The starting design is a 122-residue nanobody, modelled against a target named coil containing protein; the sequence used may be one domain of it. Everything here is computed rather than measured: the structures are models, and the binding outcomes are predictions based on those models of target and binder together.

Target sequence: MKHVYKLGGERKTKDGTEYTIEAVDDNKFHLYLANGWVADIGDLNCIEAEYEVVAESGSDHEAELREQIKALGGKPAGRSSIETLEKQLKELQNGSDS

Starting nanobody sequence: QVQLVESGGGVVQAGGSLRLSCAASGSAYSIFLWAWYRQAPGNVRRLVAAILASSDEGNYEDSVRGRFTISRDNAENTVSLQMNSLKPEDTAIYYCNVRAISRIPRRFYRSWGQGTQVTVSS

Structure prediction before any mutation:
Amino acid sequence: MKHVYKLGGERKTKDGTEYTIEAVDDNKFHLYLANGWVADIGDLNCIEAEYEVVAESGSDHEAELREQIKALGGKPAGRSSIETLEKQLKELQNGSDS
Amino acid sequence: QVQLVESGGGVVQAGGSLRLSCAASGSAYSIFLWAWYRQAPGNVRRLVAAILASSDEGNYEDSVRGRFTISRDNAENTVSLQMNSLKPEDTAIYYCNVRAISRIPRRFYRSWGQGTQVTVSS
Repeated sequence: MKHVYKLGGERKTKDGTEYTIEAVDDNKFHLYLANGWVADIGDLNCIEAEYEVVAESGSDHEAELREQIKALGGKPAGRSSIETLEKQLKELQNGSDS
Repeated sequence: QVQLVESGGGVVQAGGSLRLSCAASGSAYSIFLWAWYRQAPGNVRRLVAAILASSDEGNYEDSVRGRFTISRDNAENTVSLQMNSLKPEDTAIYYCNVRAISRIPRRFYRSWGQGTQVTVSS
């Protein structure tokens, strides 16, 4: 059994956010997450955007890589290729994945 | 933010097999969930299977359980759907979908592929 949360419903957080909670079987848990439920009640207020990415250039990808590296405690290389940044990020993700 | 490209669709006889693939490119955010949806003619898009990026096993809607297997490769940024024992009812456009997360600021993102046609003839 796992618990999943979504906005809307009769329950309220301490801050007044209305939500629904459901207990779901482990064999359905990923399906609920795919449909927009969150596994952590603290994530109810996180903004979710649907992006159809219209890739402008590699600059958007590079900027996102640099931010993710910083978020994992790394220091993105200053004049790195996208390939170098991707390697750096994967190394950090492998170290943080449990 | 992320481009998803599906491949592997086509025409196959009932009872046959196909393997769909979806590659993510341009993604700076951590993909935490991969999913396949499908849309048959005249119907709404429906979830077929989903897998957490941290899991070796996926979850499936009832009509495909036992026949379809979703798998992911984090190093290659891909998800696959192995479809066995195909039936005419499986005919649909299959869409790859991801949910991703950034840490700072903490945000969720969703992205869709453009779809790949699967046609199962009787």

Numbers run straight along each chain, so the nanobody's don't follow the usual antibody schemes.

In the starting model, the nanobody's CDR2 lies against a greasy stretch of the target. Binder Leu52 packs on target Phe29, His30 and Leu33, while the side chain of binder Asn59 hydrogen-bonds to the backbone of target Asp26, Asn27, Phe29 and His30. Binder Leu33, in CDR1, packs on target Leu33 and Ala34. CDR3 reaches a more acidic patch: binder Arg106 pairs with target Asp43, Arg99 and Arg110 pair with target Glu48, and Phe108 packs around target Val38, Asp43, Cys46 and Glu48.

Trial 1 combines Gly26 to Gln in CDR1 with Ile104 to Arg and Tyr109 to Arg in CDR3. Gly26 has no steady contact, Ile104 packs on target Ala71, and Tyr109 just grazes Ala49. The binder bearing these substitutions is predicted to outperform the parent sequence, here the starting design, and becomes the new parent. The pose shifts: Arg109 forms a salt bridge with target Glu64, Arg104 only brushes Gln93, and Arg110 loses its salt bridge with Glu48. The new charge pair at 109 may help, though the trial can't isolate it.

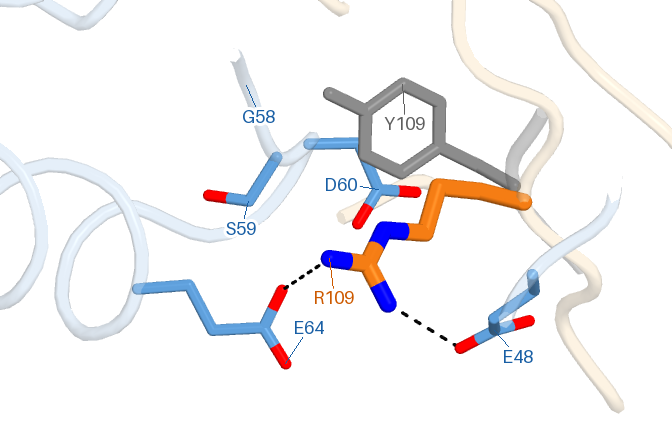
Tyr109 to Arg, with the old side chain in gray, the new one in orange and target residues, including Glu48 and Glu64, in blue. Here and below, any dashes link polar atoms that lie close in one sampled model; the text goes by what most predictions agree on, which may be fewer bonds.

Trial 2 brings Gly58 to Arg in CDR2, plus Arg104 to Tyr and Phe108 to Ile in CDR3. Gly58 and Arg104 make only slight contact, with target His30 and Gln93; Phe108 packs on Val38, Asp43 and Cys46. If these substitutions are introduced, binding is predicted to weaken greatly, so the parent sequence stays. The model finds no reliable placement for the variant. Arginine is far bulkier than glycine and might crowd the interface at 58, but the contacts don't settle the cause.

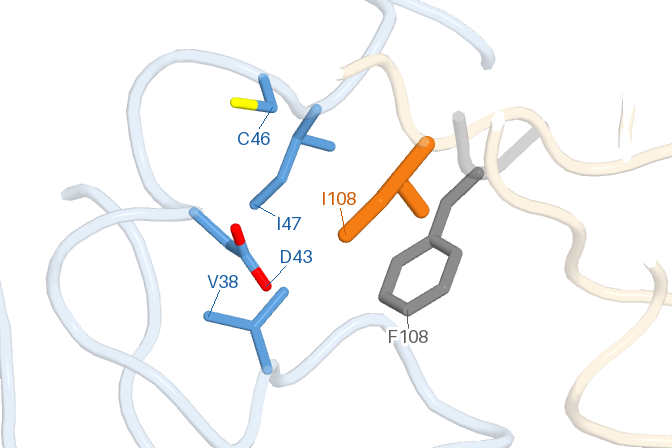
Phe108 to Ile, shown with target Val38, Asp43, Cys46 and Ile47.

Trial 3 pairs Leu52 to Met in CDR2 with Phe108 to Leu and Arg109 to Tyr in CDR3. Leu52 packs on target Phe29, His30 and Leu33, Phe108 sits by Val38, Asp43 and Cys46, and Arg109 holds its salt bridge with Glu64. Think of this set as a predicted major downgrade to binding; the parent sequence is kept. No dependable pose emerges. Tyrosine lacks arginine's positive charge, so losing that salt bridge is one plausible contributor.

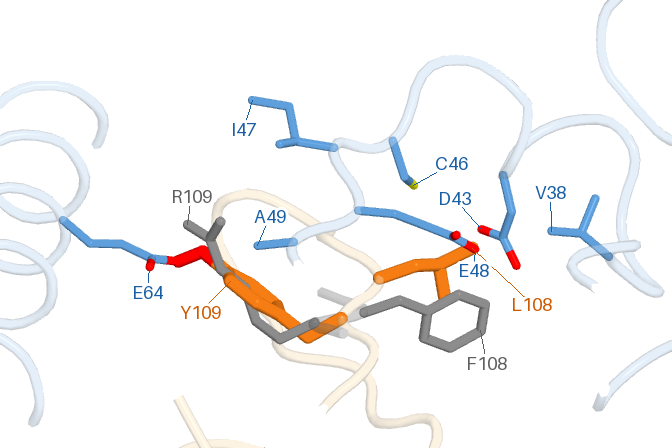
Phe108 to Leu and Arg109 to Tyr, near target Asp43, Cys46, Glu48 and Glu64.

Trial 4 changes Glu57 to Gln and Asn59 to Ala in CDR2, and Arg99 to Ser in CDR3. Glu57 hydrogen-bonds to target His30 through its own backbone. Asn59 makes its set of side-chain bonds to the target's backbone from Asp26 to His30, and Arg99 bonds to the backbone of Leu33 and Trp37. The binder bearing these substitutions is predicted to fall far short of the parent sequence, which remains. The variant's position can't be modelled with confidence. Alanine's side chain cannot hydrogen-bond, so the loss at 59 is a likely part of the problem.

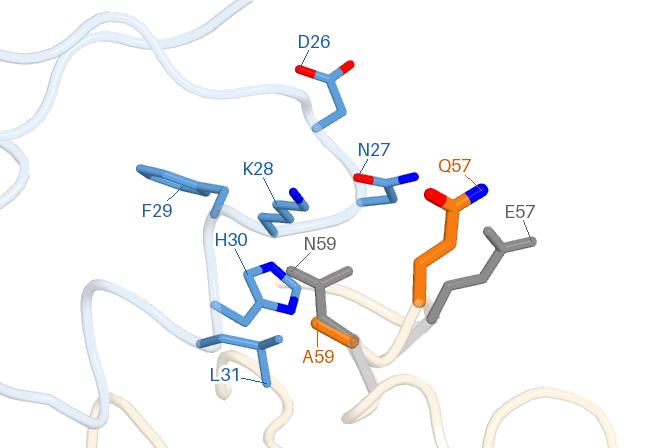
Asn59 to Ala and Glu57 to Gln, beside target Asp26, Asn27, Phe29 and His30.

Trial 5 introduces Ser30 to Arg in CDR1, Leu52 to Met in CDR2 and Phe108 to Ile in CDR3. Ser30 touches nothing steadily; Leu52 packs on target Phe29, His30 and Leu33, and Phe108 on Val38, Asp43 and Cys46. If these substitutions are introduced, binding is predicted to improve, and the result becomes the parent sequence. Met52 keeps all three of Leu52's contacts, and Ile108 still packs on Asp43 and Cys46, with backbone hydrogen bonds to Cys46 and Glu48. Arg30 remains without steady contact. The pose shifts, and binder Leu33 now also packs on His30. A smaller side chain at 108 may allow a better fit, but the gain belongs to the set.

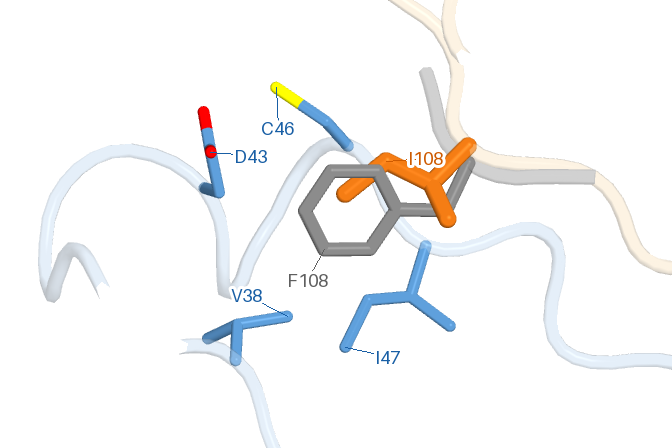
Phe108 to Ile, with target Val38, Asp43, Cys46 and Ile47 alongside.

Trial 6 tests Ala50 to Ser and Met52 to Leu in CDR2, with Arg99 to Tyr in CDR3. Ala50 packs on target His30 and Leu31, Met52 on Phe29, His30 and Leu33, and Arg99 bonds to the backbone of Leu33 and Trp37. Think of this combination as a steep predicted downgrade to binding; the parent sequence stands. The model gives no trustworthy placement. Since Leu52 is accepted in earlier parents, suspicion falls more on 50 and 99, where tyrosine removes a positive charge.

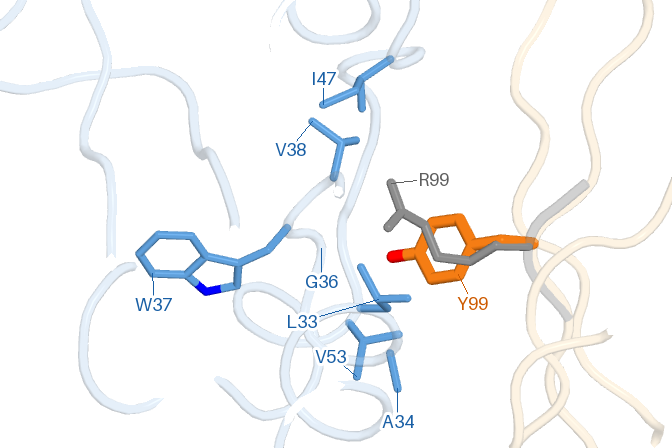
Arg99 to Tyr, near target Leu33, Gly36, Trp37 and Val53.

Trial 7 joins Ile31 to Pro in CDR1, Ser55 to Tyr in CDR2 and Ala100 to Ser in CDR3. Ile31 and Ala100 have no steady target contact, and Ser55 only skims His30. The binder bearing these substitutions is predicted to perform like the parent sequence, which is retained. Tyr55 now packs on His30, while Glu57's backbone hydrogen bond to that same residue disappears. These changes may offset each other.

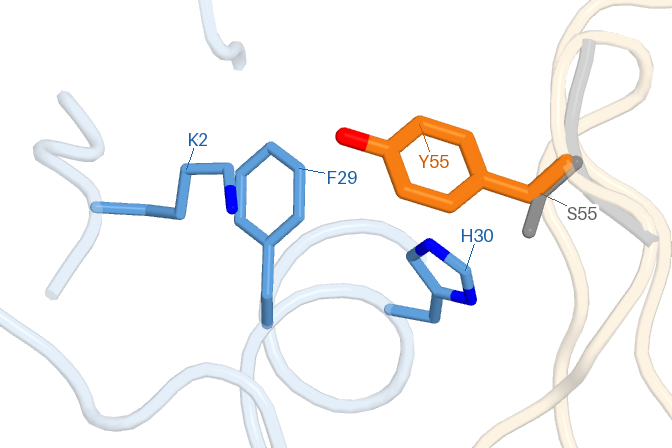
Ser55 to Tyr, with target Lys2, Phe29 and His30.

Trial 8 enlarges two CDR2 residues, Ala50 to Leu and Met52 to Phe, and changes Ile108 to Phe in CDR3. Ala50 and Met52 pack along target Phe29, His30, Leu31 and Leu33; Ile108 packs on Asp43 and Cys46. If these substitutions are introduced, a large loss of binding is predicted, and the parent sequence carries on. The complex has no well-defined modelled pose. Phe108 is tolerated in earlier parents, so added bulk in CDR2 is a reasonable suspect.

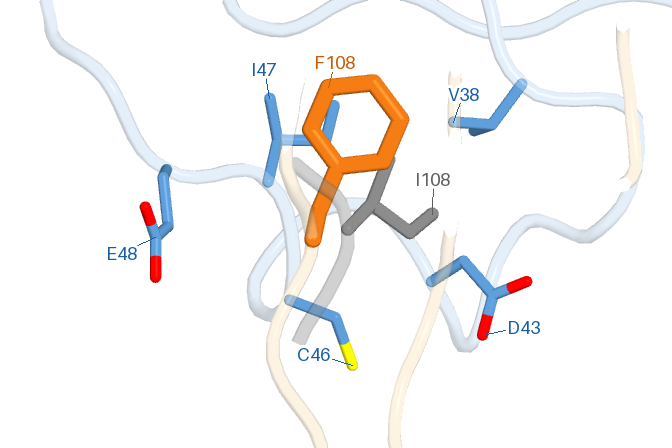
Ile108 to Phe, around target Val38, Asp43, Cys46 and Glu48.

Trial 9 puts together Leu33 to Asp in CDR1, Ala50 to His in CDR2 and Ile101 to Val in CDR3. Binder Leu33 packs on target His30, Leu33 and Ala34, Ala50 on His30 and Leu31, and Ile101 lightly touches Asp43. Think of this set as a severe predicted downgrade to binding, leaving the parent sequence in place. The modelled placement is too uncertain to read. A charged aspartate is poorly suited to the greasy surroundings of binder Leu33, a likely contributor.

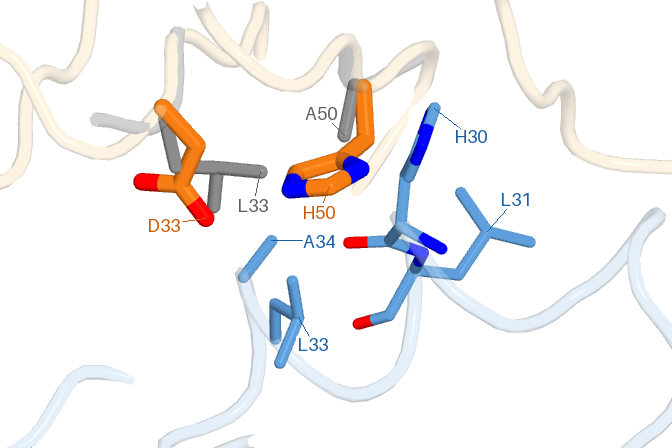
Ala50 to His and Leu33 to Asp, facing target His30, Leu31, Leu33 and Ala34.

Trial 10 changes Gly58 to Thr in CDR2, and Ile108 to Asp and Arg110 to Val in CDR3. Gly58 grazes target His30, Ile108 packs on Asp43 and Cys46, and Arg110 packs on Val53 while its side chain bonds to the backbone of Ala34. The binder bearing these substitutions is predicted to lag far behind the parent sequence, which is unchanged. No convincing pose is available. Asp108 would bring negative charge close to the target's own Asp43, so repulsion may play a part.

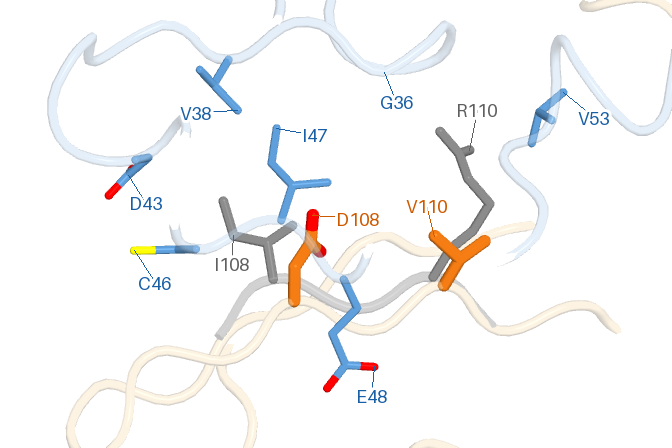
Ile108 to Asp and Arg110 to Val, near target Asp43, Cys46, Glu48 and Val53.

Trial 11 stays within CDR3: Ile101 to Thr, Ile108 to Leu and Arg109 to Tyr. Ile101 makes faint contact with target Asp43, Ile108 packs on Asp43 and Cys46, and Arg109, in this parent, forms its salt bridge with Glu48. If these substitutions are introduced, binding is predicted to weaken sharply; the parent sequence holds. The variant can't be placed reliably. Tyr109 cannot replace the charge pairing with Glu48, which may explain some of the loss.

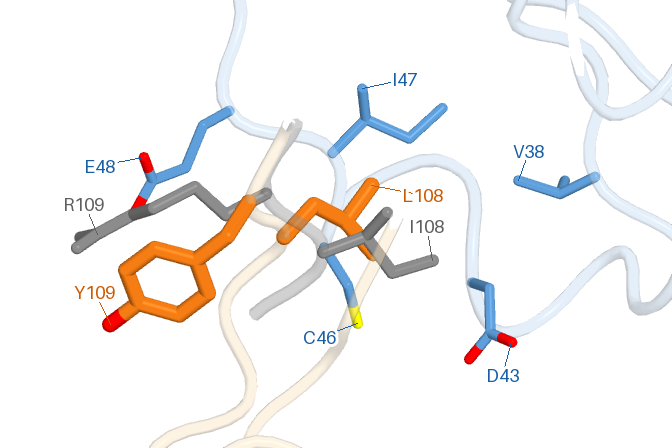
Ile108 to Leu and Arg109 to Tyr, beside target Asp43, Cys46, Ile47 and Glu48.

Trial 12 includes Tyr29 to Asp and Leu33 to Tyr in CDR1, and Ser55 to Glu in CDR2. Tyr29 slightly touches target Glu48, binder Leu33 packs on His30, Leu33 and Ala34, and Ser55 skims His30. Think of this trio as a strong predicted downgrade to binding; the parent sequence is not replaced. Its modelled position is unresolved. Asp29 would put negative charge near Glu48, a possible source of repulsion.

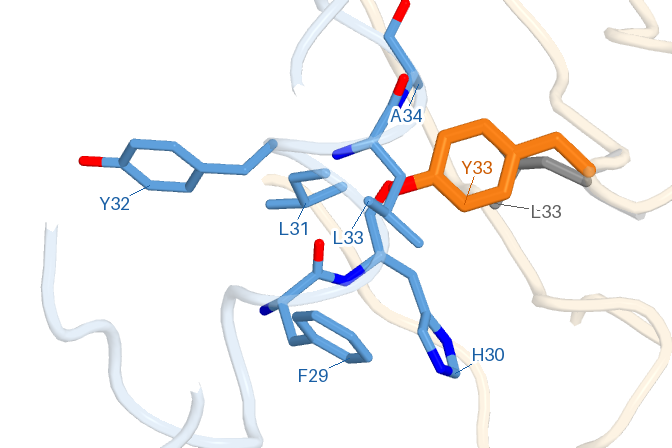
Binder Leu33 to Tyr, with target His30, Leu31, Leu33 and Ala34.

Trial 13 alters Ser55 to Arg and Asn59 to Glu in CDR2, and Arg107 to Tyr in CDR3. Ser55 skims target His30, Asn59 bonds to the backbone from Asp26 to His30, and Arg107 packs on Glu48. The binder bearing these substitutions is predicted to do much worse than the parent sequence, which continues. The model can't commit to a pose. Glu59 would carry negative charge towards Asp26, which plausibly hurts.

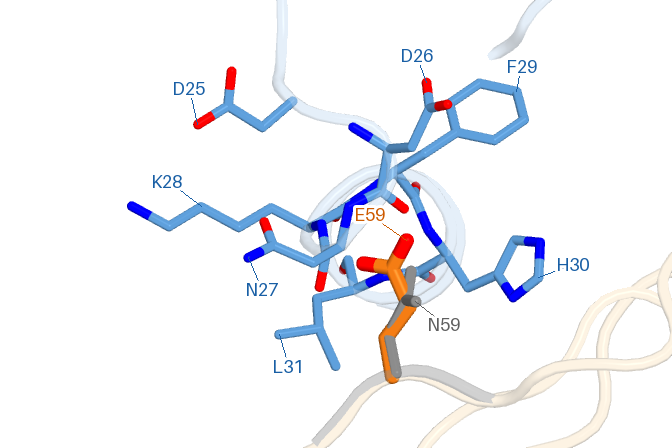
Asn59 to Glu, near target Asp26, Asn27, Lys28, Phe29 and His30.

Trial 14 swaps Ala35 to Met in CDR1, and Arg99 to Ile and Arg109 to Lys in CDR3. Ala35 barely meets target Ala34, Arg99 bonds to the backbone of Leu33 and Trp37, and Arg109 forms a salt bridge with Glu48. If these substitutions are introduced, a large drop in binding is predicted, and the parent sequence remains. Here the new contacts are visible in a shifted pose: Met35 packs on Ala34, Ile99 on Tyr51, and Lys109 on Glu48, without the salt bridge. Binder Tyr37 also loses its hydrogen bond to the backbone of Ala34. Isoleucine's side chain cannot make Arg99's hydrogen bonds, a probable part of the cost.

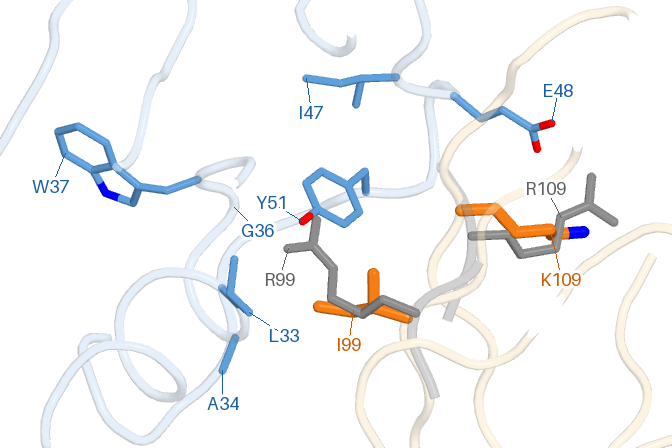
Arg99 to Ile and Arg109 to Lys, around target Leu33, Trp37, Glu48 and Tyr51.

Trial 15 takes Met52 to Ser in CDR2, and Arg99 to Leu and Arg110 to Trp in CDR3. Met52 packs on target Phe29, His30 and Leu33; Arg99 bonds to the backbone of Leu33 and Trp37, and Arg110 to that of Ala34. Think of this set as a heavy predicted downgrade to binding, with the parent sequence kept. No stable picture of the interface results. Leu99 cannot hydrogen-bond through its side chain, and small, polar Ser52 offers less greasy surface; either could contribute.

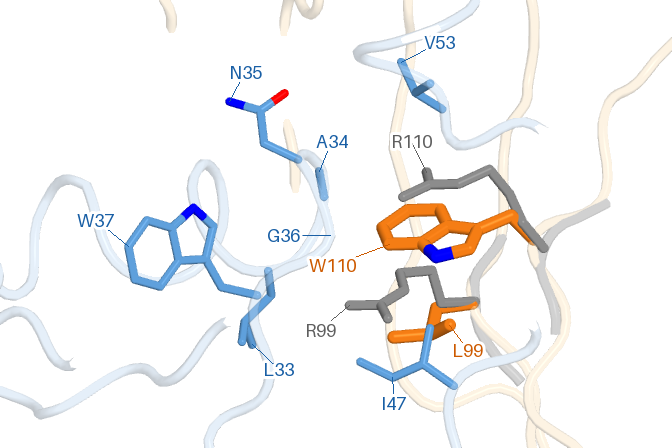
Arg110 to Trp and Arg99 to Leu, facing target Leu33, Ala34, Trp37 and Val53.

Trial 16 consists of Gln26 to Gly in CDR1, and Ala100 to Ser and Ile108 to Leu in CDR3. Gln26 and Ala100 lack steady contacts, whereas Ile108 packs on target Asp43 and Cys46. The binder bearing these substitutions is predicted to trail the parent sequence by a wide margin, so the parent survives. The pose is again too doubtful to interpret. Leu108 is the natural suspect because only Ile108 has steady contacts, but the contacts don't explain why so similar a residue would fare so badly.

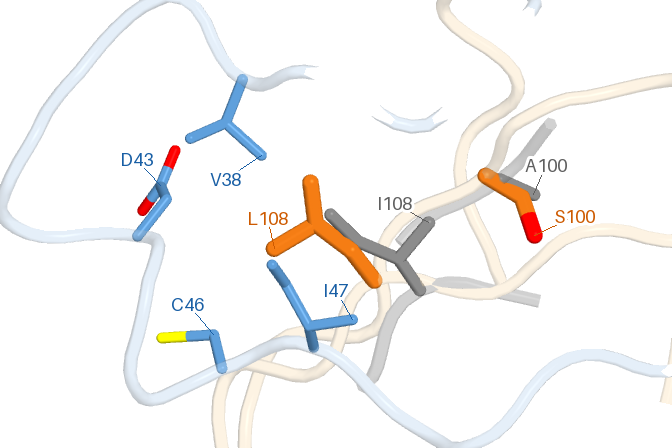
Ile108 to Leu and Ala100 to Ser, with target Val38, Asp43, Cys46 and Ile47.

Trial 17 pairs Ala50 to Leu and Ile51 to Val in CDR2 with Ile108 to Asp in CDR3. Ala50 packs on target His30 and Leu31, Ile51 lightly touches His30, and Ile108 packs on Asp43 and Cys46. If these substitutions are introduced, binding is predicted to weaken greatly, and the parent sequence is unchanged. The model offers no secure placement. Asp108 would again face the acidic Asp43, so charge repulsion is a fair inference.

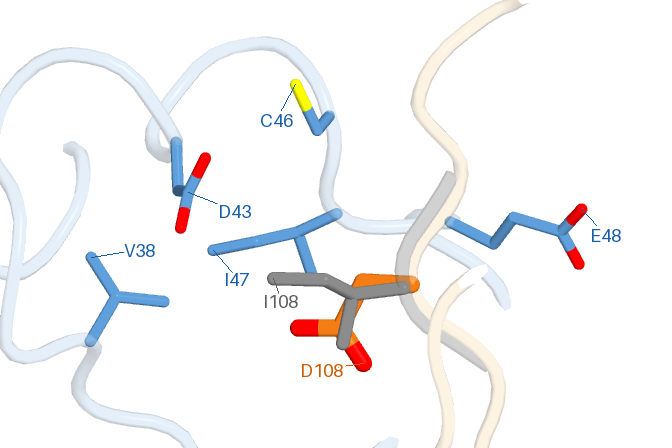
Ile108 to Asp, near target Val38, Asp43, Cys46 and Glu48.

The best design overall is the one from trial 5. It differs from the start by Gly26 to Gln, Ser30 to Arg, Leu52 to Met, Ile104 to Arg, Phe108 to Ile and Tyr109 to Arg. It is predicted to bind far better than the starting design, though its modelled interface earns only moderate confidence.

Final nanobody sequence: QVQLVESGGGVVQAGGSLRLSCAASQSAYRIFLWAWYRQAPGNVRRLVAAIMASSDEGNYEDSVRGRFTISRDNAENTVSLQMNSLKPEDTAIYYCNVRAISRRPRRIRRSWGQGTQVTVSS

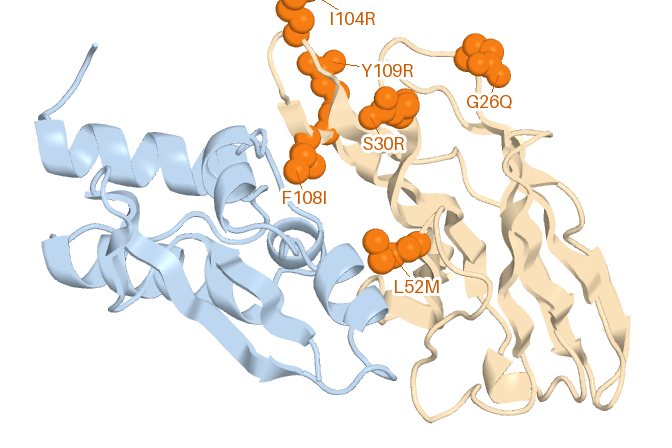
The full final complex, with the target in pale blue, the binder in pale orange and the side chains that differ from the start as orange spheres.

What does this target want from a binder? Against the greasy stretch from Phe29 to Ala34, the predictions favor leucine at binder position 33, small alanine at 50, and leucine or methionine at 52. Larger or more polar replacements at these positions appear only in sets that fare far worse. Asn59 looks valuable for its side-chain bonds to the target's backbone; both alanine and glutamate there belong to failing sets.

In CDR3, the predictions favor arginine at 99 and 110 for hydrogen bonds to the target's backbone, and at 109 for pairing with acidic Glu48. Arg106, never varied, pairs with Asp43. At 108, isoleucine sits in the best design and phenylalanine in earlier parents, while leucine and aspartate appear only in losing sets. Adding negative charge near Asp26, Asp43 or Glu48 seems best avoided. Position 55 looks more forgiving, since tyrosine there comes in a set predicted to be neutral. Because every trial changes three residues at once, these are leanings to test one substitution at a time, not settled rules.